# Mutating a nanobody against a helix-turn-helix protein

An arginine near the end of a helix is the landmark of this site, on a DNA-binding helix-turn-helix protein from Bacillota. The starting nanobody surrounded it with an aspartate, a tyrosine and greasy side chains. Every structure and binding effect here was computed, and none was measured.

Target: MCKADYTENVKLAILWSVIKLKNRVQELRKQRRLSQSELADAVEVTRQTIISLENGKYNASLMLAHKIARYFDLTIEEVFLFEEDE

Starting nanobody: QVQLVESGGGLVQSGDSLRLSCTASGRISDFNIVGWYRQAPGKRRELVADIRSRGGTYYADSVKGRFTISRDNTKDTVYLQMNSLKPEDTAVYYCNAFLARSLVSYWGKGTQVTVSS

Modelled complex:
């Protein structure tokens, strides 16, 4: 019976697609010539959080997305790109 | 295409105050963020303070409580008030203005601040 294994693989693929949402954090940061530590300090998170976000290792929480967008004076959707439309 | 001109730098003694000005050739209010960076000889450029169009501010830990950033839109100018200056504040200070949606930055040529003990 391969149905259960197939279903789990499809669920994982969907989760990874959602988890890998693109964002503009790195390009915005670099255009301002900020280090990852400087951006992290400005939005009150750890440097590792910024690194992981820029490398696509996790999606920002709503509050983190808000802080970053507010810092750059942009909307959340202008910084975090939801390119997987239905 | 927009020019930023810094002024107000100079040579001062430890404990003194200076006020830097950054004047834009266009409307300063059009920029999402205007900020001050500094670079000492042999060191990387670092963010000192910035101000967003909505008025929110950021300060690096090394200057909190001593420096204040402010904006006067009628003069198209951003100020950095620097109090209780230390020799460690010696650097060239640069103004940066950022258009977030266009992903464009403009930089001034810098103004020297030298703090002697």
């Amino acid at each position: 019976m391969c149905k259960a294994d197939y279903t789990e693989n499809v669920k994982l693929a969907i989760l990874w697609s959602v988890i890998k949402l693109k964002n503009r954090v790195q390009e915005l940061r670099k255009q301002r010539r900020l280090s990852q530590s400087e951006l992290a300090d400005a939005v009150e998170v750890t440097r590792q959080t910024i690194i992981s976000l820029e490398n696509g290792k996790y999606n920002a929480s709503l509050m983190l997305a808000h802080k970053i967008a507010r810092y750059f004076d942009l909307t959340i959707e202008e910084v975090f790109l939801f390119e997987e439309d239905e | 295409q927009v020019q930023l001109v810094e002024s107000g730098g100079g040579l001062v003694q430890s404990g003194d105050s200076l006020r830097l000005s950054c004047t834009a050739s266009g409307r300063i209010s059009d920029f999402n963020i205007v900020g001050w960076y500094r670079q000492a000889p042999g060191k990387r450029r670092e963010l000192v303070a910035d101000i967003r169009s909505r008025g929110g501010t950021y300060y690096a830990d090394s200057v909190k409580g001593r420096f204040t950033i402010s904006r006067d839109n009628t003069k198209d100018t951003v100020y950095l008030q620097m109090n209780s200056l230390k020799p460690e504040d010696t650097a060239v200070y640069y103004c940066n203005a950022f258009l977030a949606r266009s992903l464009v930055s403009y930089w001034g040529k810098g103004t020297q601040v030298t703090v002697s003990s």

Numbering runs sequentially along each chain, without an antibody scheme. Residues belong to the nanobody unless marked as the target's. Each mutant was built from and compared with the parent sequence, the best design up to that point.

## p.Arg54Gly and p.Phe98Leu

This mutant was far less likely to bind, by the model, and no reliable pose emerged. In CDR2, Arg54 had formed a salt bridge with target Asp73. In CDR3, Phe98 had rested against target Leu28, Gln31 and Arg32. Losing either the charge or the ring could have been responsible.

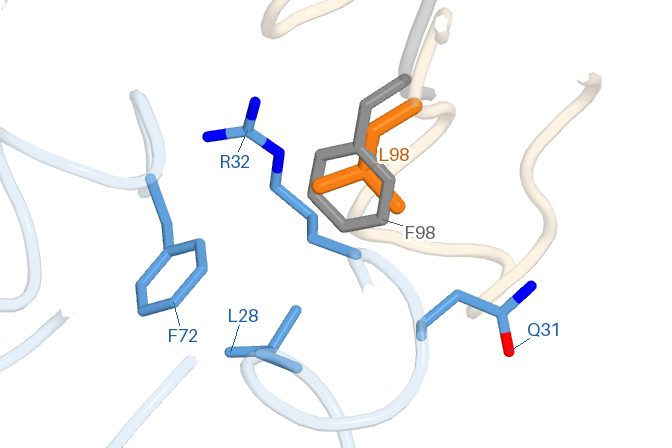
The p.Phe98Leu mutation beside target Leu28, Gln31, Arg32 and Phe72, with the old side chain gray, the new one orange and target residues blue. Dashes in these pictures mark polar contacts in a single prediction; only those that persist from model to model count as bonds in the text.

## p.Arg54Leu and p.Ser105Gln

The modelled interaction got much weaker, with no dependable placement of the nanobody. Leucine could not replace Arg54's salt bridge. Ser105 in CDR3 had hydrogen-bonded to the backbone of target Gln31, a close approach that may not suit the longer glutamine.

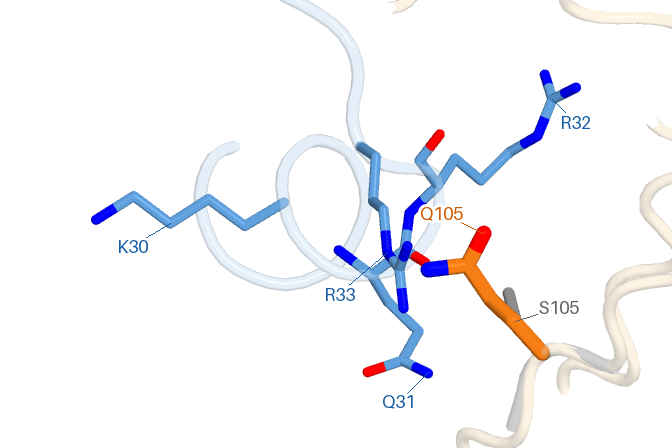
The p.Ser105Gln mutation laid onto the parent's pose, near target Lys30, Gln31, Arg32 and Arg33.

## p.Ser53Arg and p.Ser102Leu

Together these were predicted to boost binding, and the mutant became the parent sequence. In CDR2, Ser53's hydrogen bond to target Asp73 gave way to a salt bridge from Arg53. Position 102 in CDR3 made no lasting contact either way. The charge pair was the likelier explanation, though it was never tested alone.

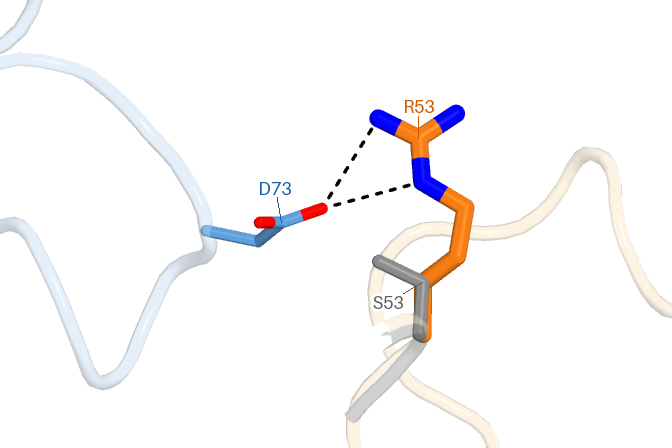
The p.Ser53Arg mutation beside target Asp73.

## p.Arg52Ser and p.Ser105Thr

Predicted binding diminished sharply, and the pose became uncertain. Arg52 in CDR2 had lain against target Tyr71, which a short serine would struggle to reach. Threonine kept Ser105's hydroxyl but added a methyl group, possibly crowding target Gln31.

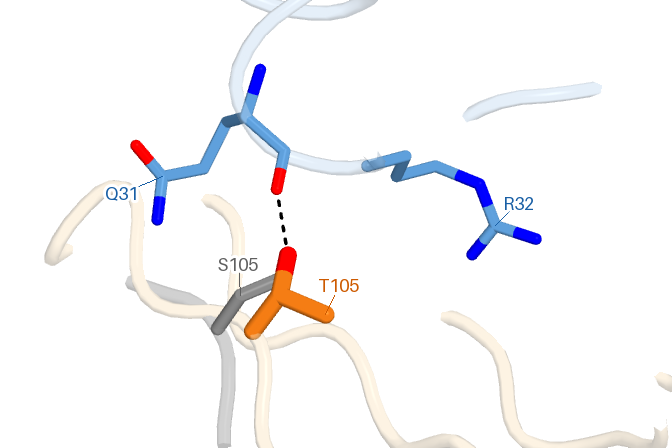
The p.Ser105Thr mutation beside target Gln31 and Arg32.

## p.Asn32Ile and p.Val104Phe

By the model, this pair made binding far less likely, leaving no trustworthy pose. Asn32 in CDR1 had hydrogen-bonded to target Asp73, which isoleucine's side chain cannot do. Val104 in CDR3 had only grazed target Gln31, so the lost polar contact seemed the stronger suspect.

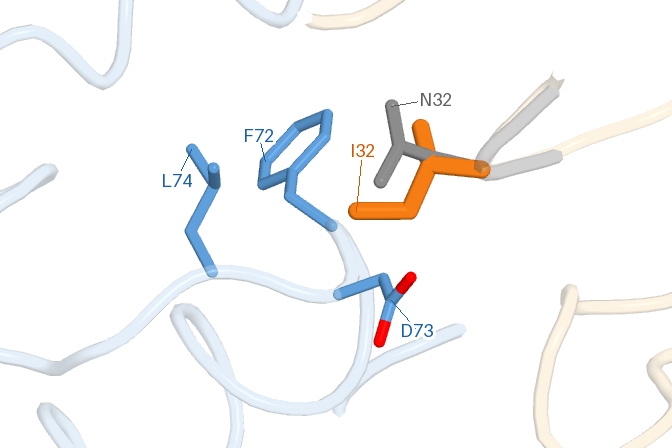
The p.Asn32Ile mutation laid onto the parent's pose, near target Phe72, Asp73 and Leu74.

## p.Arg53Asn and p.Ser105Trp

The modelled interaction got far weaker, and the nanobody docked differently. Position 53 lost its salt bridge to target Asp73 and merely brushed target Asp41. Trp105 left target Gln31 to lie against target Arg32 and Tyr71, hydrogen-bonding to the backbone of target Arg70 and Tyr71. These new contacts apparently could not make up for the original arrangement.

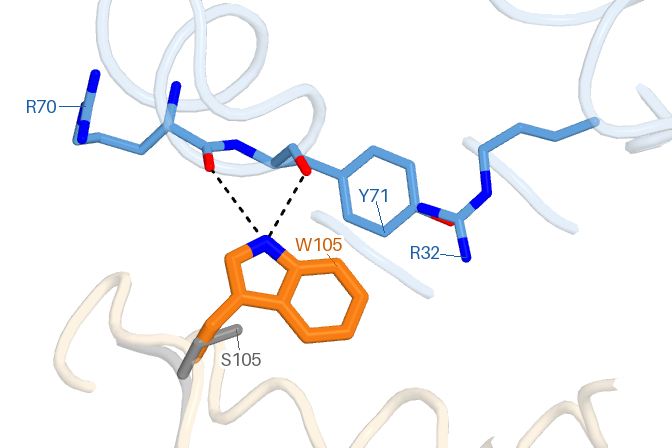
The p.Ser105Trp mutation near target Arg32, Arg70 and Tyr71, with the old binder laid onto the new pose.

## p.Arg101Lys and p.Val104Ile

Predicted binding was essentially unchanged, so the parent sequence stayed. In CDR3, Lys101 preserved the salt bridge to target Glu78 but lost arginine's packing against target Leu74 and Glu78. Ile104, like valine, only skimmed target Gln31. Charge seemed to matter more than shape at position 101.

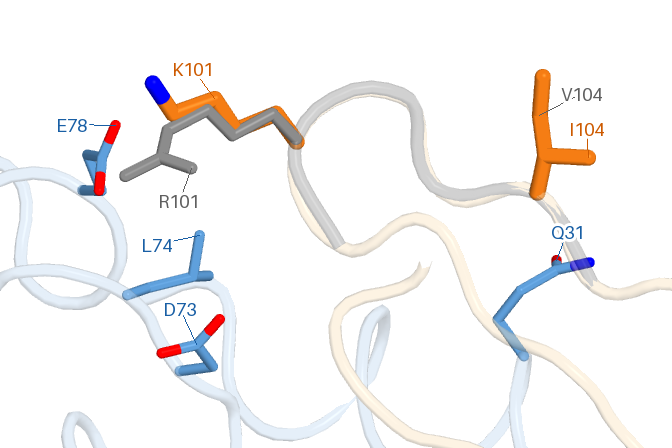
The p.Arg101Lys and p.Val104Ile mutations with target Gln31, Asp73, Leu74 and Glu78.

## p.Arg52Leu and p.Phe98Leu

This combination was predicted to diminish binding greatly and gave no credible pose. Both leucines were smaller than the residues they replaced, perhaps leaving gaps against target Tyr71 and the helix bearing target Leu28, Gln31 and Arg32.

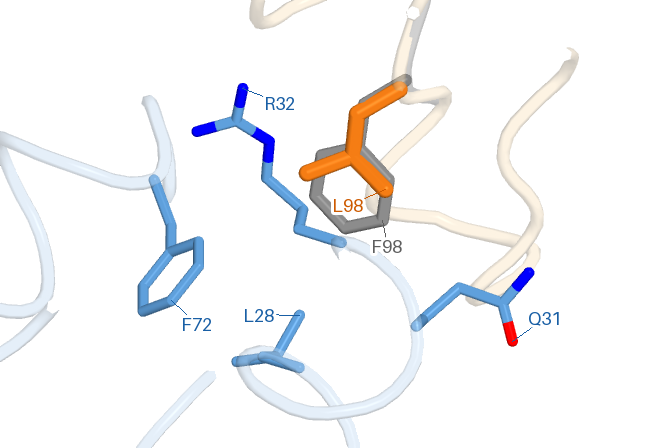
The p.Phe98Leu mutation laid onto the parent's pose, near target Leu28, Gln31, Arg32 and Phe72.

## p.Arg53Lys and p.Phe98Trp

The mutant was much less likely to bind, by the model. Lys53 kept the charge but hardly reached target Asp73. Trp98 retained phenylalanine's contacts and added target Phe72. Nearby, Leu103 gained a backbone hydrogen bond to target Gln31 but lost target Leu28, while Arg101 stopped packing against target Glu78. The larger ring may have displaced CDR3.

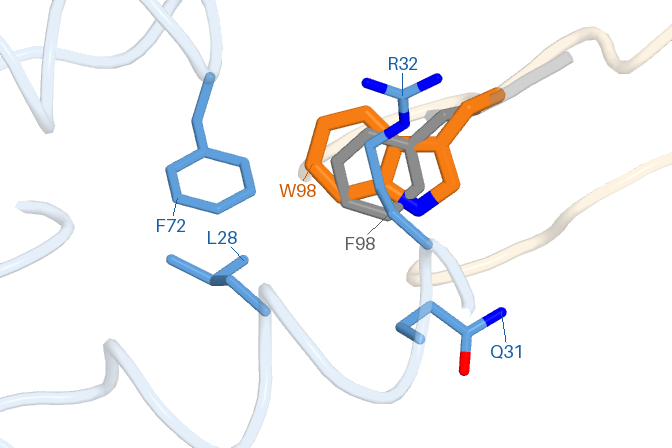
The p.Phe98Trp mutation among target Leu28, Gln31, Arg32 and Phe72.

## p.Arg52Trp and p.Ala100Val

Here the modelled interaction weakened severely, with no settled pose. Arg52 had leaned on target Tyr71, and Ala100 in CDR3 on target Leu74. Both replacements were bulkier and may not have fitted surfaces that were already in contact.

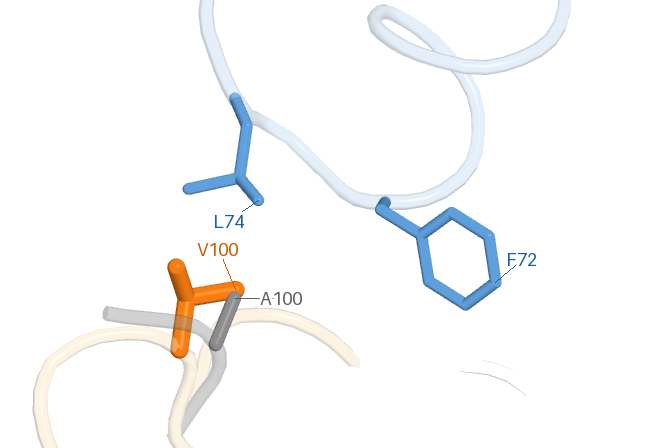
The p.Ala100Val mutation laid onto the parent's pose, near target Phe72 and Leu74.

## p.Arg53Ser and p.Arg54Ser

Two serines were predicted to diminish binding steeply, and the pose was unreliable. They removed Arg53's salt bridge to target Asp73, along with a possible repulsion between Arg54 and target Arg70. The starting design had managed with Ser53 beside Arg54, suggesting that this loop needed at least one arginine.

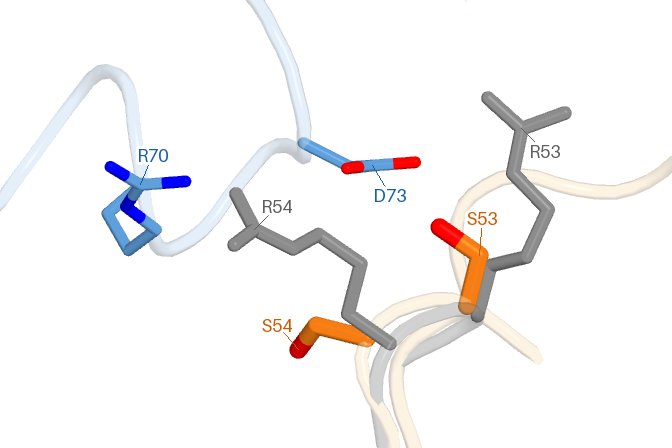
The p.Arg53Ser and p.Arg54Ser mutations laid onto the parent's pose, near target Arg70 and Asp73.

## p.Gly35Tyr and p.Asn96Gln

Binding became far less likely, by the model, and no convincing pose was found. Gly35 in CDR1 had made no stable contact, and Asn96 in CDR3 had only brushed target Arg32. Those contacts explained little, although larger side chains may have crowded the space around that arginine.

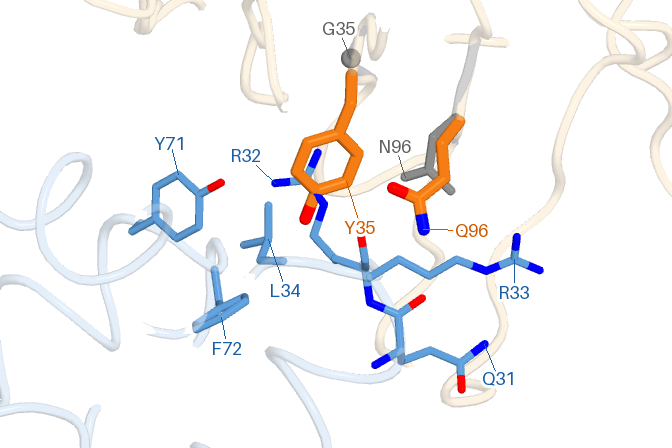
The p.Gly35Tyr and p.Asn96Gln mutations laid onto the parent's pose, near target Gln31, Arg32, Arg33, Leu34, Tyr71 and Phe72.

## p.Gly56Ser and p.Leu99Asn

The modelled interaction got stronger, making this the new parent sequence. Neither position 56 in CDR2 nor 99 in CDR3 held a steady contact before or after. Elsewhere, Arg52 gained a hydrogen bond to the backbone of target Tyr71, and Asn96 gained one to target Arg32, while Arg101 lost packing against target Glu78. The benefit was probably indirect, perhaps through loop shape.

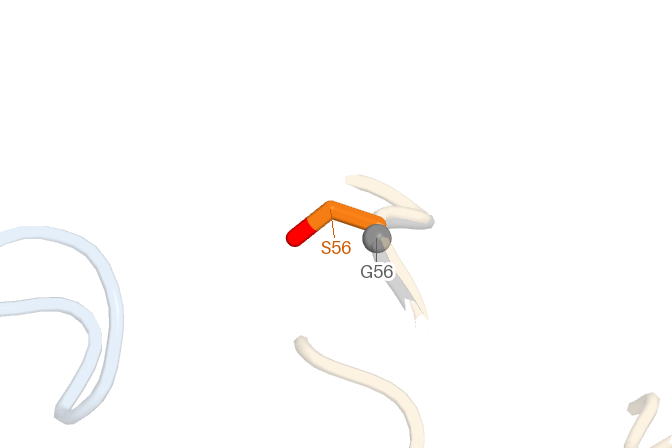
The p.Gly56Ser mutation, with no target residue close enough to draw.

## p.Arg54Ser and p.Val104Glu

By the model, this mutant was about as likely to bind as the parent sequence, which was retained. Positions 53 and 54 both lost their salt bridges to target Asp73, but the like-charge encounter with target Arg70 also disappeared. Glu104 remained peripheral to target Gln31, to which Leu103 gained a backbone hydrogen bond. Gains and losses may have cancelled, and those salt bridges evidently were dispensable here.

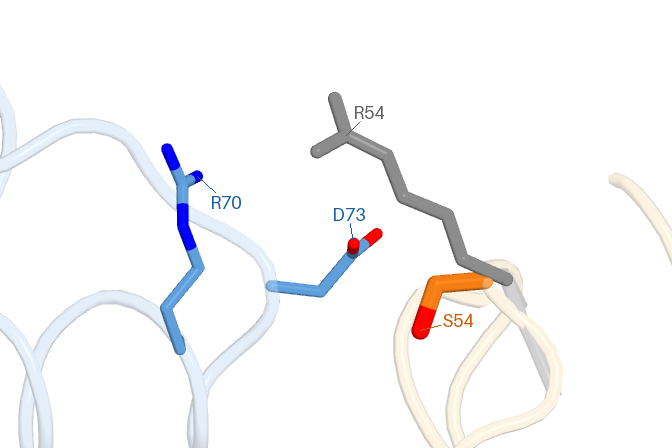
The p.Arg54Ser mutation near target Arg70 and Asp73.

## p.Asp50Ile and p.Ala100Leu

Predicted binding fell heavily, without a reliable pose. Asp50 in CDR2 had formed a salt bridge with target Arg32 and a hydrogen bond with target Tyr71, and isoleucine could supply neither. Leucine also added bulk where Ala100 met target Leu74.

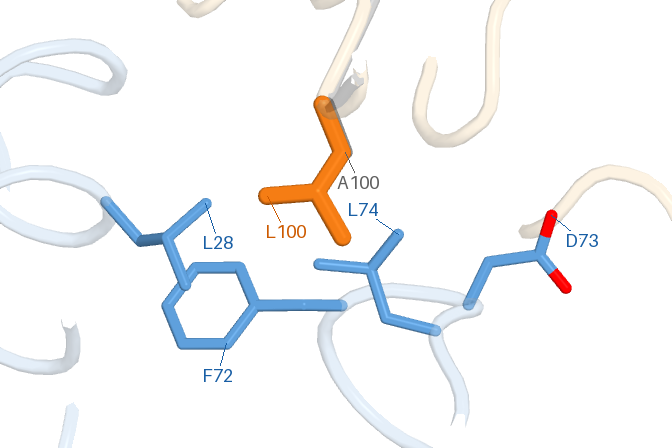
The p.Ala100Leu mutation laid onto the parent's pose, near target Leu28, Phe72, Asp73 and Leu74.

## p.Asp50His and p.Arg101Lys

The modelled interaction got far weaker, and the placement was doubtful. Histidine removed the negative charge facing target Arg32. Since Lys101 had been tolerated on an earlier parent sequence, still pairing with target Glu78, losing Asp50 was the more plausible cause.

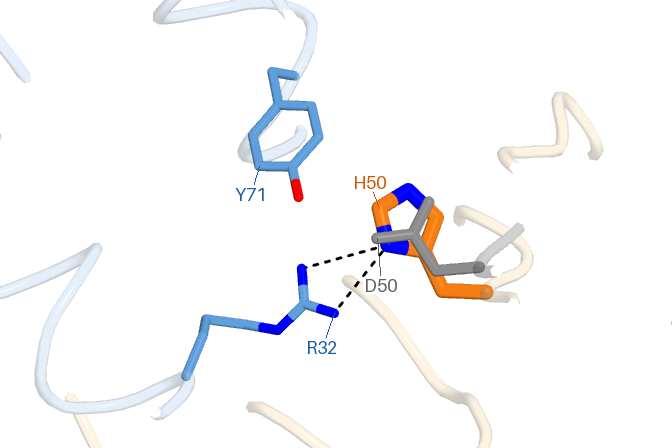
The p.Asp50His mutation beside target Arg32 and Tyr71.

## p.Arg53Glu and p.Leu103Ala

These mutations were predicted to diminish binding markedly. Glu53 faced target Asp73 with a like charge instead of a salt bridge. In CDR3, Ala103 kept contact with target Glu27 and Gln31 but lost target Leu28. Hydrogen bonds from Asn32 to the backbone of target Asp73 and from Asn96 to target Arg32 also vanished. New contacts, from Arg101 to target Arg24 and Trp107 to target Arg32, apparently did not compensate.

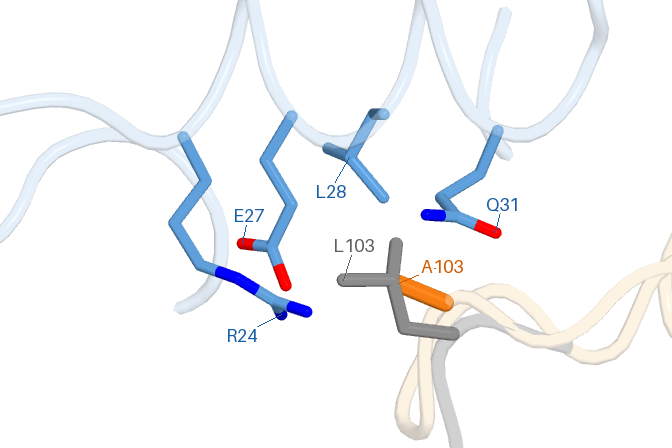
The p.Leu103Ala mutation near target Arg24, Glu27, Leu28 and Gln31.

## What this target wants

The best design carried p.Ser53Arg, p.Gly56Ser, p.Leu99Asn and p.Ser102Leu. It was more likely to bind than the start, by the model, with moderate confidence in its interface.

Final nanobody: QVQLVESGGGLVQSGDSLRLSCTASGRISDFNIVGWYRQAPGKRRELVADIRRRGSTYYADSVKGRFTISRDNTKDTVYLQMNSLKPEDTAVYYCNAFNARLLVSYWGKGTQVTVSS

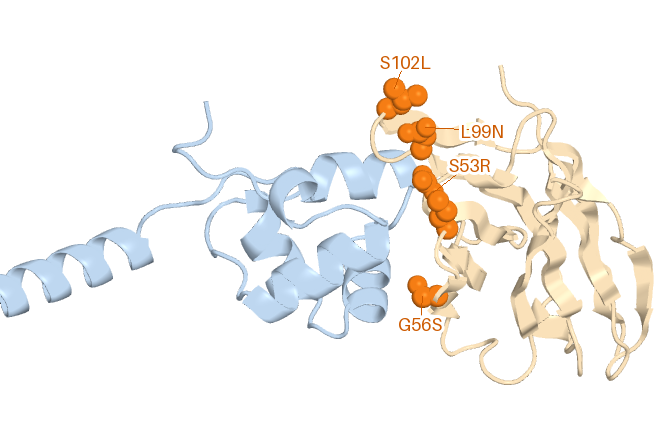
The whole final complex, with the target pale blue, the binder pale orange and the side chains that differ from the start as orange spheres.

Because mutations came in pairs, preferences at single positions remain inferences. The predictions favored enclosing target Arg32 with an acid at position 50, hydrogen bonds from Tyr37 and Asn96, and packing from Ile33 and Phe98. They favored Arg52 against target Tyr71, and Leu103 alongside Phe98 on target Leu28 and Gln31. Framework Tyr37 and Leu47 covered target Leu34 in the final model but were never varied.

Near target Asp73, the predictions favored polar Asn32 and an arginine at 53 or 54, preferably including 53. Target Glu78 accepted either arginine or lysine at 101, and position 104 tolerated isoleucine or glutamate.

The changes to avoid, by the model, were losing the acid at 50, placing one at 53, removing both of those arginines, replacing Arg52 or Phe98, and enlarging the small residues Gly35, Ala100 and Ser105.